Designing a minibinder for the MATH domain of mouse TD and POZ domain-containing protein 4

The target is the MATH domain of mouse TD and POZ domain-containing protein 4. The site runs from a short stretch rich in phenylalanine and glutamate, along a loop, and onto neighbouring strands.

Target sequence: KLCYRWTISNFSFFVEETEEYITSLVFSLEDNDKMTWCLRVYPTGVDEKNKDYVSLYLILLSCEKGSVWAKFEVCILNAKGEKCNTERIPSFSRIQPHQPFGFEKFITRDSFLSPAQVLTPDDKFTLLCKV

The starting design is a three-helix minibinder of 75 residues: SNLSVEELEEEKKKVEKELDELFEKGKGSEEEKKKLIRKWLKIVRKLIEERKNQEYYIAVYQQKADLMLDEIKKQ

Predicted complex (target, then binder):
């Protein structure tokens, strides 16, 4: 099982890049350099049809066998460190390198900006994923 | 409208020099610095658009931009 925590600092600066994404550093399970991943966030959606959403994807960057079978779960950590907005793909799915895998509509921008839950404390956006 | 790799590299160097001057001399508004960082990132994204490991390179430049943004906050 692979766990990765990603904090995006200066989040408001990167939000203004419409149709651009923010990507995490490359991560892998322990010292397994042969299977590598990253996360990709589109703060204003992956395309125009999704501009009212944040899109979030897991990207397989390299692997030995052409594809990998995995589950995917991701949540946001709020200002109190509590898990919010958990989304999951609970069944094993075949993931091919460079094919985005995840959530076109991860969270609505209205929910993301809601004062009831502070999701970008100090202009930081924190995601916790399990692969 | 599309610049060559050589033209993009030259533009990147010019923007980097402008950023260095603004930060070394403590000149320029926060907005001027942010505009240059955005211009710099746009150039970088174009230069690495078709490279292998583009995600790694983009993440590295994002970290550099993050450091510059944090420096603006200290000023």
């Amino acid at each position: 099982k692979l766990c990765y925590r990603w904090t995006i600092s200066n989040f408001s600066f990167f939000v203004e890049e419409t149709e651009e994404y923010i990507t995490s550093l490359v991560f892998s399970l322990e010292d397994n350099d042969k299977m590598t991943w990253c996360l990709r966030v589109y703060p204003t959606g992956v395309d125009e049809k999704n501009k009212d959403y944040v899109s979030l994807y897991l990207i397989l960057l390299s692997c030995e066998k052409g594809s990998v079978w995995a589950k995917f779960e991701v949540c946001i950590l709020n200002a109190k460190g509590e898990k919010c907005n958990t989304e999951r793909i609970p069944s094993f799915s075949r993931i091919q390198p460079h094919q985005p895998f995840g959530f076109e509509k991860f969270i609505t921008r209205d929910s993301f900006l809601s004062p009831a839950q502070v999701l970008t404390p100090d202009d930081k956006f924190t995601l916790l994923c399990k692969v | 409208s599309n610049l060559s790799v050589e033209e993009l590299e030259e533009e990147k160097k010019k923007v980097e020099k402008e950023l260095d001057e603004l930060f070394e001399k403590g000149k320029g508004s926060e907005e001027e610095k942010k505009k240059l960082i955005r211009k710099w990132l746009k150039i970088v994204r174009k230069l690495i658009e078709e490279r292998k490991n583009q995600e790694y390179y983009i993440a590295v430049y994002q970290q550099k931009a993050d450091l510059m943004l944090d420096e603006i906050k200290k000023q």

All structures and binding outcomes here come from a predictive model rather than from experiments.

At the start, binder helix 2 covers the target's Phe13 and the acidic patch of Glu16, Glu17 and Glu20. Helix 3 stretches from the target's Leu61, past its Tyr21 to Val26 loop, to its Asn10. Each candidate is built on the best design so far, called the reference, and compared with it. Substitutions are always in the binder.

The first candidate changes Arg38 to Lys, Arg45 to Gln and Gln62 to Asn. On helix 2, Arg38 meets target Phe13 and Glu16, while Arg45 pairs with target Glu17 and Glu20. On helix 3, Gln62 hydrogen bonds to the backbone of target Thr23. The candidate ranks far worse, and the model cannot place it reliably. Lost charge and shorter reach are plausible causes, but no single substitution can be blamed.

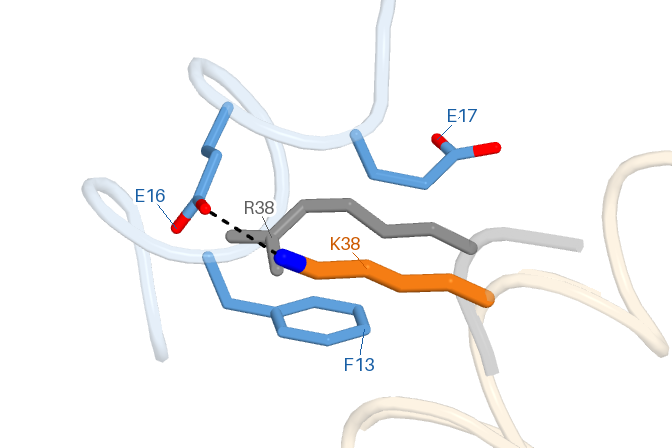
Arg38 to Lys, with the old side chain gray, the new one orange, and target Phe13, Glu16 and Glu17 blue. Dashes in these pictures mark polar contacts in a single prediction; a bond that most other predictions lack is treated as absent in the text.

Next is Ala59 to Phe, where helix 3 rests against target Leu25. The ranking is essentially unchanged, so the reference stays. The ring touches target Thr23, Ser24 and Leu25, but binder Tyr56 and Gln63 lose their contacts with the same loop. The added bulk seems merely to trade one contact for another.

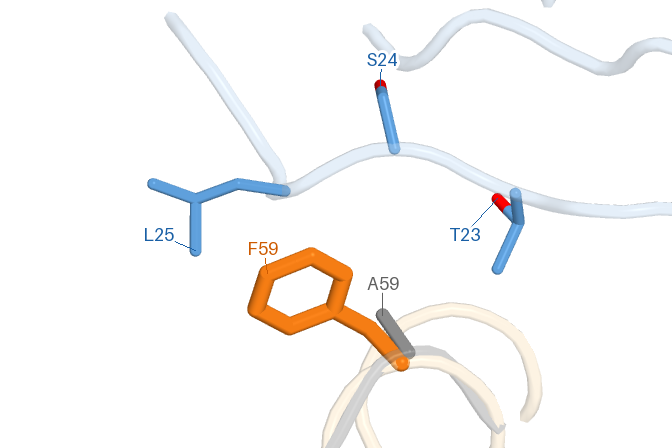
Ala59 to Phe beside target Thr23, Ser24 and Leu25.

Near the end of helix 3, Leu69 to Trp is paired with Lys73 to Leu. Leu69 lies against target Asn10, Phe13 and Phe14, and Lys73 hydrogen bonds to that asparagine. By the model, this candidate is less likely to bind. Trp69 misses Phe14, Leu73 only grazes Asn10, and binder Arg45 loses its salt bridge to target Glu20. Either the oversized ring or the missing hydrogen bond could be responsible.

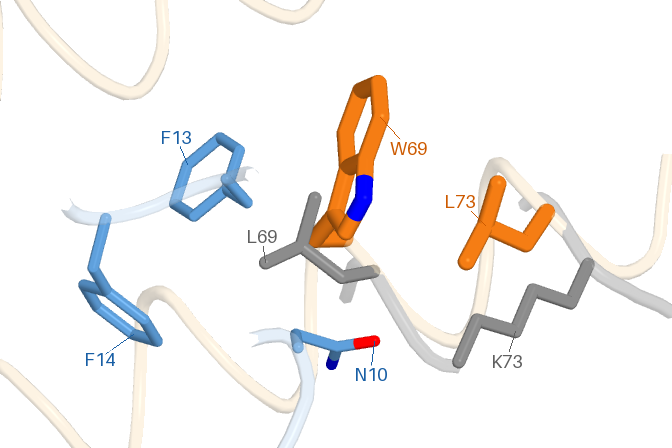
Leu69 to Trp and Lys73 to Leu, with target Asn10, Phe13 and Phe14.

Another helix 3 candidate combines Gln54 to Ile with Asp70 to Thr. Gln54 just brushes target Tyr21, whereas Asp70 hydrogen bonds to target Asn10. It ranks far worse, with no dependable bound arrangement. Disturbing the Asn10 bond is a reasonable suspicion, though the two substitutions cannot be separated.

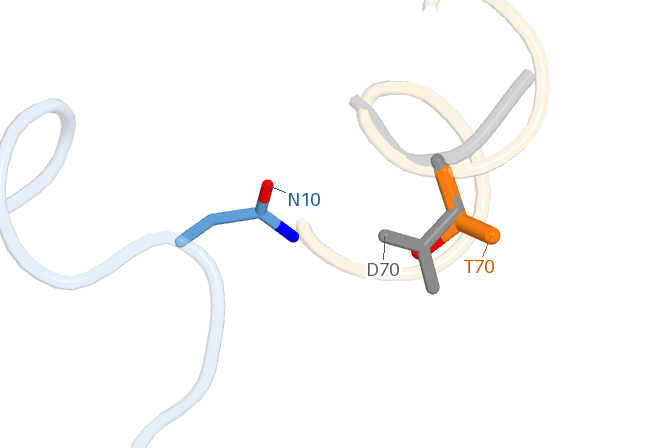
Asp70 to Thr beside target Asn10.

Lys12 to Gln, Arg38 to Lys and Gln62 to His come together. Lys12, on helix 1, has no lasting target contact, while Arg38 and Gln62 bond to the target backbone at Phe13 and Thr23 respectively. The model finds binding far less likely. Lys38 keeps the salt bridge to target Glu16 and His62 leans on target Phe14 and Ile22, but neither makes its predecessor's backbone bond. Such bonds need precise geometry, and losing them may explain the drop.

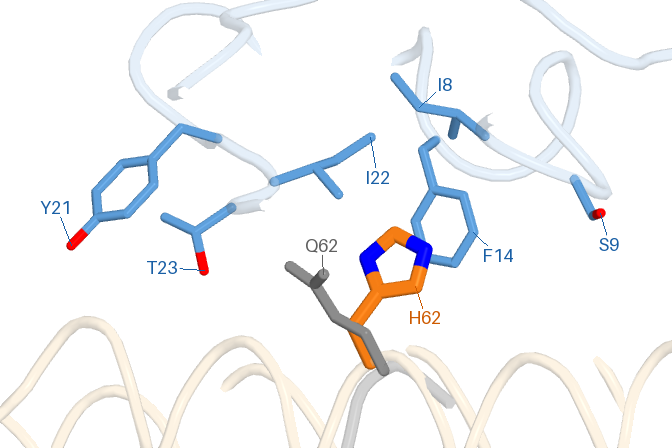
Gln62 to His among target Phe14, Tyr21, Ile22 and Thr23.

Arg51 to Pro alters the loop between helices 2 and 3, where the arginine has no consistent target partner. This candidate ranks better and becomes the reference. Pro51 sits against target His98, and the binder shifts: its Arg45 and Glu49 gain contacts with target Tyr21, while its Glu55 leaves target Cys38 and Arg40. Proline restricts the backbone, so the benefit may come from a stiffer loop as well as the new contact.

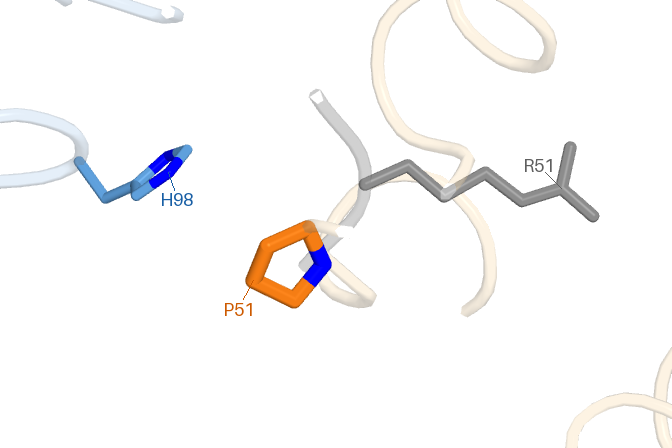
Arg51 to Pro near target His98, with the old binder laid onto the new pose.

Asp66 to Asn removes the charge from a helix 3 residue that hydrogen bonds to target Asn10. The candidate ranks about level with the reference and is not kept. Asn66 makes the same bond, suggesting that the charge is dispensable.

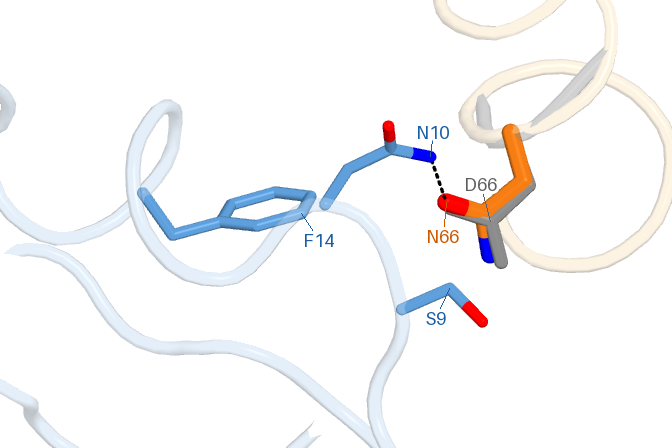
Asp66 to Asn with target Ser9, Asn10 and Phe14.

Arg38 to Lys now comes with Glu71 to Lys and Ile72 to Val. In the shifted pose, Arg38 touches target Phe13 and Glu17 and pairs with Glu16, while the other two residues do not engage the target. Predicted binding hardly changes, and the reference stands. Lys38 reproduces those contacts, so lysine appears adequate here, at least in this pose.

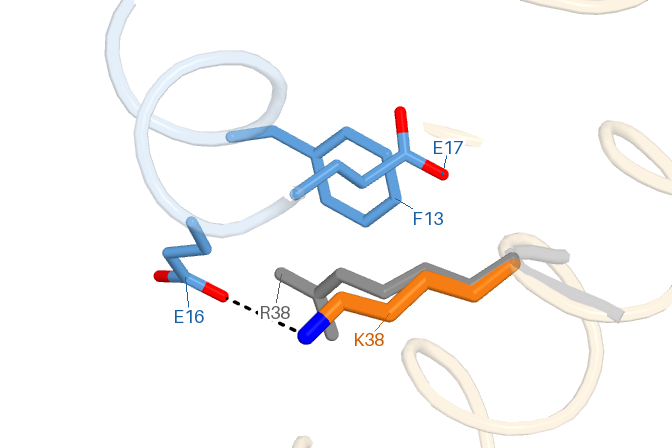
Arg38 to Lys facing target Phe13, Glu16 and Glu17.

The next candidate changes Gln54 to His, Glu55 to Ile and Tyr61 to Gln, all on helix 3. Gln54 contacts target Leu61 and His98, Glu55 hydrogen bonds to target Thr36 and Ser62, and Tyr61 covers target Ile22 and Thr23. It ranks far worse, and its placement is uncertain. Isoleucine cannot bond to those target hydroxyls, which may matter, although the other substitutions could contribute.

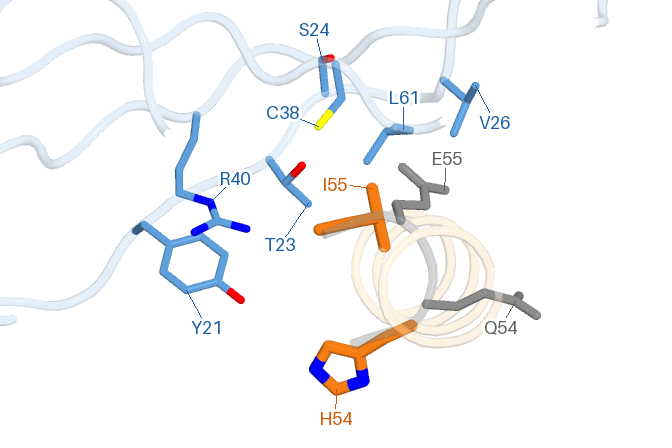
Glu55 to Ile and Gln54 to His near target Val26, Cys38, Arg40 and Leu61, with the old binder laid onto the new pose.

Glu49 to Asp is tried with Ile72 to Val. Glu49, at the end of helix 2, hydrogen bonds to target Tyr21 and pairs with target Arg40, while Ile72 has no regular partner. The model rates this candidate slightly more likely to bind, and both substitutions carry forward. Asp49 keeps the same interactions, so the contacts do not explain the small gain.

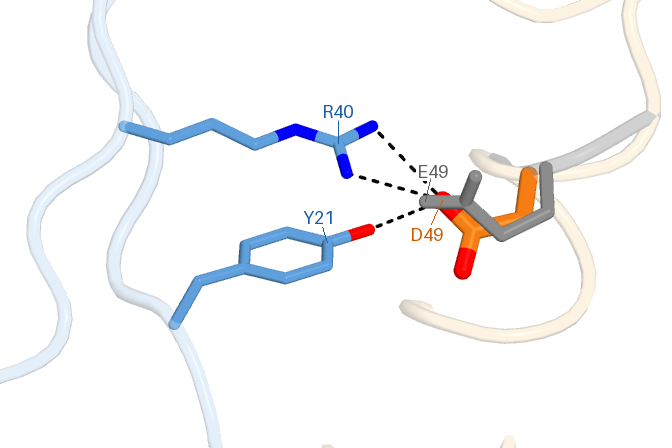
Glu49 to Asp with target Tyr21 and Arg40.

Ile58 to Leu reshapes a helix 3 side chain nestled against target Leu25, Val26 and Leu61. The result ranks worse. Leu58 touches target Thr23 instead of Leu25, and binder Tyr61 loses contact with target Ile22. Since size and hydrophobicity are nearly the same, isoleucine's branching probably fits this surface better.

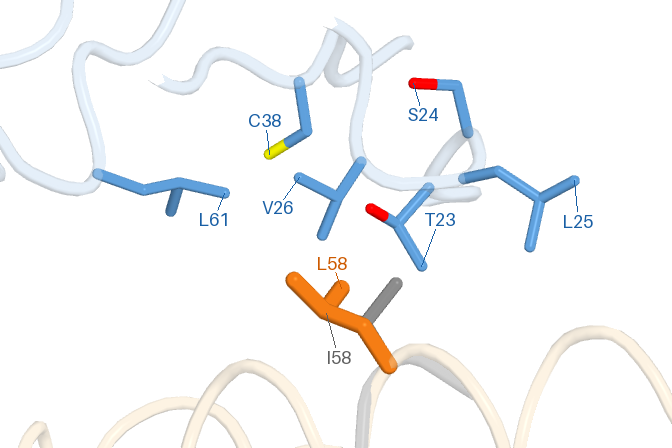
Ile58 to Leu among target Thr23, Leu25, Val26 and Leu61.

Asp66 to Gln lengthens a side chain that hydrogen bonds to target Asn10. The candidate is about as likely to bind, by the model, and Asp66 stays. Gln66 preserves the bond and adds one to the backbone of target Ser9. The longer chain's flexibility may offset that addition.

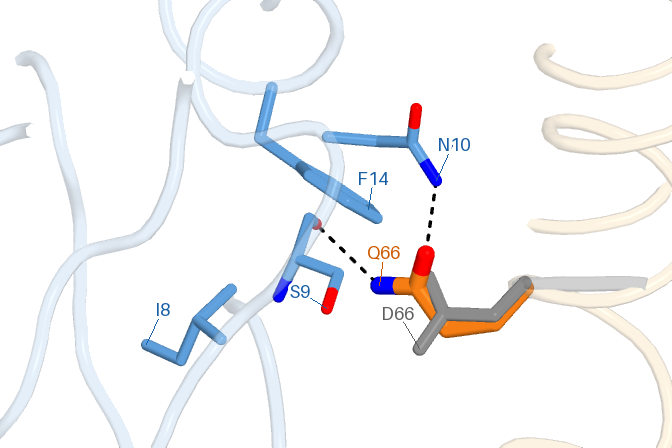
Asp66 to Gln beside target Ile8, Ser9, Asn10 and Phe14.

Asp66 to Leu makes the same partner of target Asn10 hydrophobic. This one ranks worse. Leu66 scarcely reaches target Ser9 and Asn10, and binder Asp70 loses its own bond to Asn10. Taken with the Asn and Gln variants, this suggests that position 66 needs a hydrogen-bonding group, charged or not.

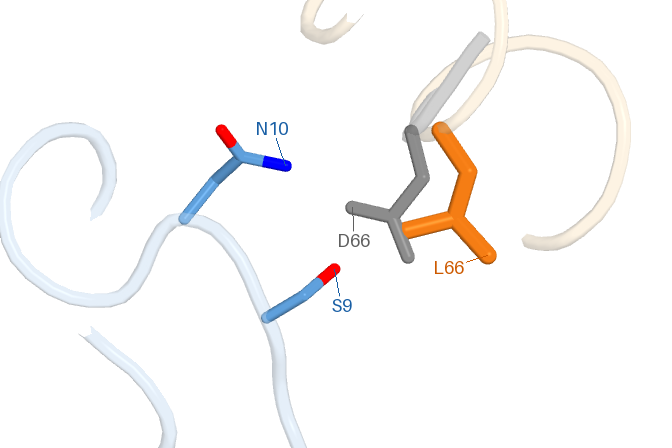
Asp66 to Leu beside target Ser9 and Asn10.

Val44 to Met, Glu50 to Asp and Gln54 to Ala form the next candidate. Val44 on helix 2 and Glu50 in the loop make no persistent target contact, whereas Gln54 touches target Leu61 and hydrogen bonds to His98. It ranks slightly better and becomes the reference. Ala54 only skims those residues, and Met44 and Asp50 gain no partners. The Gln54 bond seems expendable, but the contacts offer no reason for the improvement.

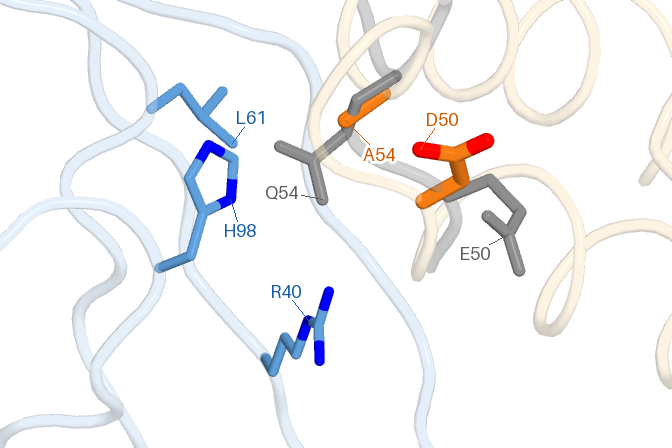
Gln54 to Ala and Glu50 to Asp, with target Arg40, Leu61 and His98.

Leu41 to Met changes a helix 2 residue that presses on target Phe13 and Phe14. Binding becomes less likely, by the model. Met41 still touches both, though binder Glu55 loses its packing against target Thr36. The local contacts reveal little, but flexible methionine may fit the rings less snugly than leucine.

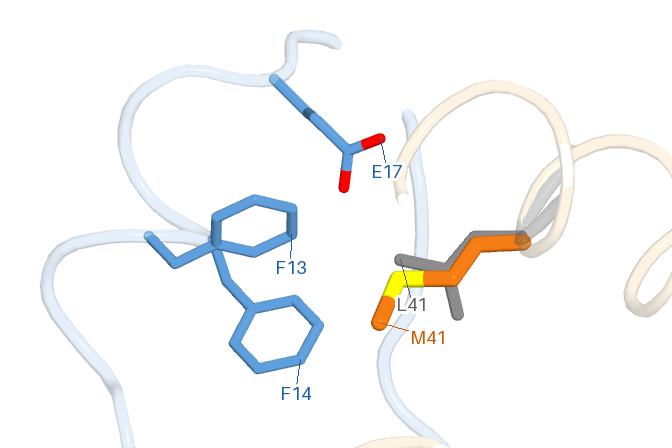
Leu41 to Met with target Phe13, Phe14 and Glu17.

Arg38 to Trp and Gln62 to Tyr introduce aromatic rings. Arg38 pairs with target Glu16, while Gln62 bonds to the target Thr23 backbone and lies along Ser24 and Leu25. The candidate ranks far worse. Both rings find surface to cover, but those polar interactions vanish, and binder Arg45 loses its bonds to target Glu17 and Tyr21. Extra packing apparently cannot replace this polar network.

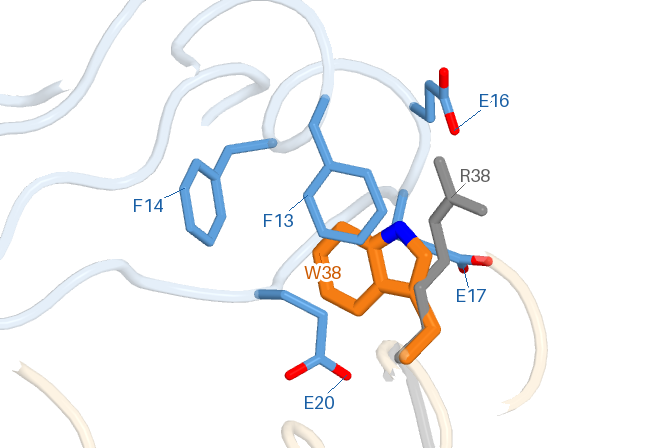
Arg38 to Trp among target Phe13, Phe14, Glu16, Glu17 and Glu20.

Ile37 to Met, Leu41 to Met and Glu55 to His span both interface helices. Ile37 and Leu41 contact target Phe13, and Glu55 bonds to target Thr36 and Ser62. The model judges this candidate far less likely to bind. The methionines keep the old contacts, but His55 loses the Ser62 bond and binder Arg45 no longer pairs with target Glu17. Met41 is unfavorable alone, so the larger drop suggests a further cost from Met37, His55 or both.

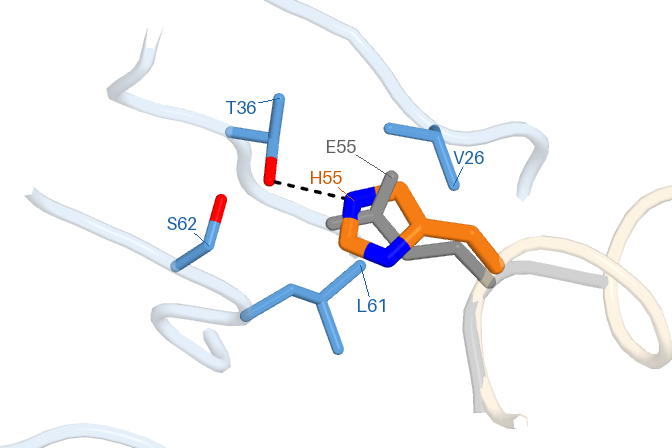
Glu55 to His with target Val26, Thr36, Leu61 and Ser62.

Another candidate combines Ile48 to Asp, Glu55 to Ile and Tyr61 to Ile. Ile48 on helix 2 lightly brushes target Tyr21, Thr23 and Arg40, Glu55 bonds to target Thr36 and Ser62, and Tyr61 rests on target Thr23. It ranks far worse. The binder moves, Ile55 settles against target Cys38, Ile59 and Leu61, and Asp48 and Ile61 have no stable partners. Helix 2 also loses contacts with target Phe13 and Glu17. Glu55's hydrogen bonds may help fix the pose, though their role is not isolated.

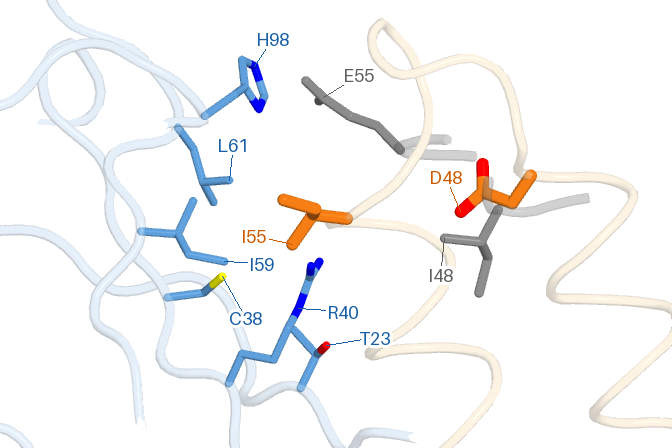
Glu55 to Ile and Ile48 to Asp near target Cys38, Arg40, Ile59 and Leu61, with the old binder laid onto the new pose.

The best design overall carries Val44 to Met, Glu49 to Asp, Glu50 to Asp, Arg51 to Pro, Gln54 to Ala and Ile72 to Val. It ranks far better than the start, and its interface is predicted with confidence.

Final sequence: SNLSVEELEEEKKKVEKELDELFEKGKGSEEEKKKLIRKWLKIMRKLIDDPKNAEYYIAVYQQKADLMLDEVKKQ

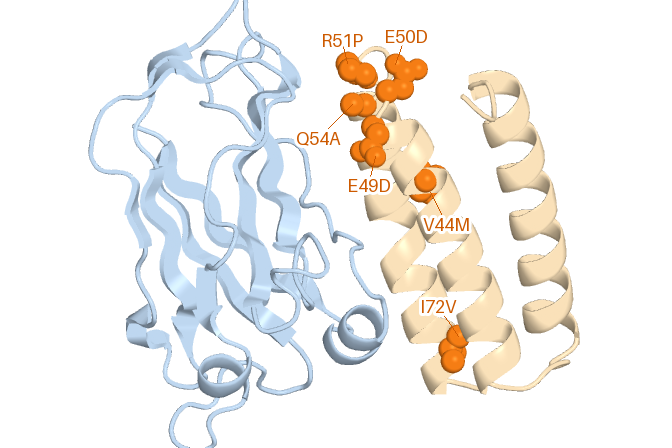
The final complex, with the target pale blue, the binder pale orange, and side chains that differ from the start as orange spheres.

For this target, the predictions favor aliphatic side chains around its Phe13 and Phe14, supplied by binder Ile37, Leu41 and Leu69, with binder Ile58 fitted against target Leu25, Val26, Cys38 and Leu61. They favor positive charge at binder positions 38 and 45, facing the target's glutamates, and an acid at 49 facing target Tyr21 and Arg40. Proline at binder position 51, against target His98, is the only substitution that improves the ranking on its own.

Along helix 3, the favored pattern is well-placed hydrogen bonds: Glu55 to target Thr36 and Ser62, Gln62 to the target Thr23 backbone, and Asp66, Asp70 and Lys73 around target Asn10. Position 66 also accepts Asn or Gln. The predictions argue against binder Leu66, Leu58 and Met41, conservative as the last two look. Every candidate that replaces binder Glu55 or Gln62 ranks far worse, always alongside other substitutions, so keeping both is the cautious choice.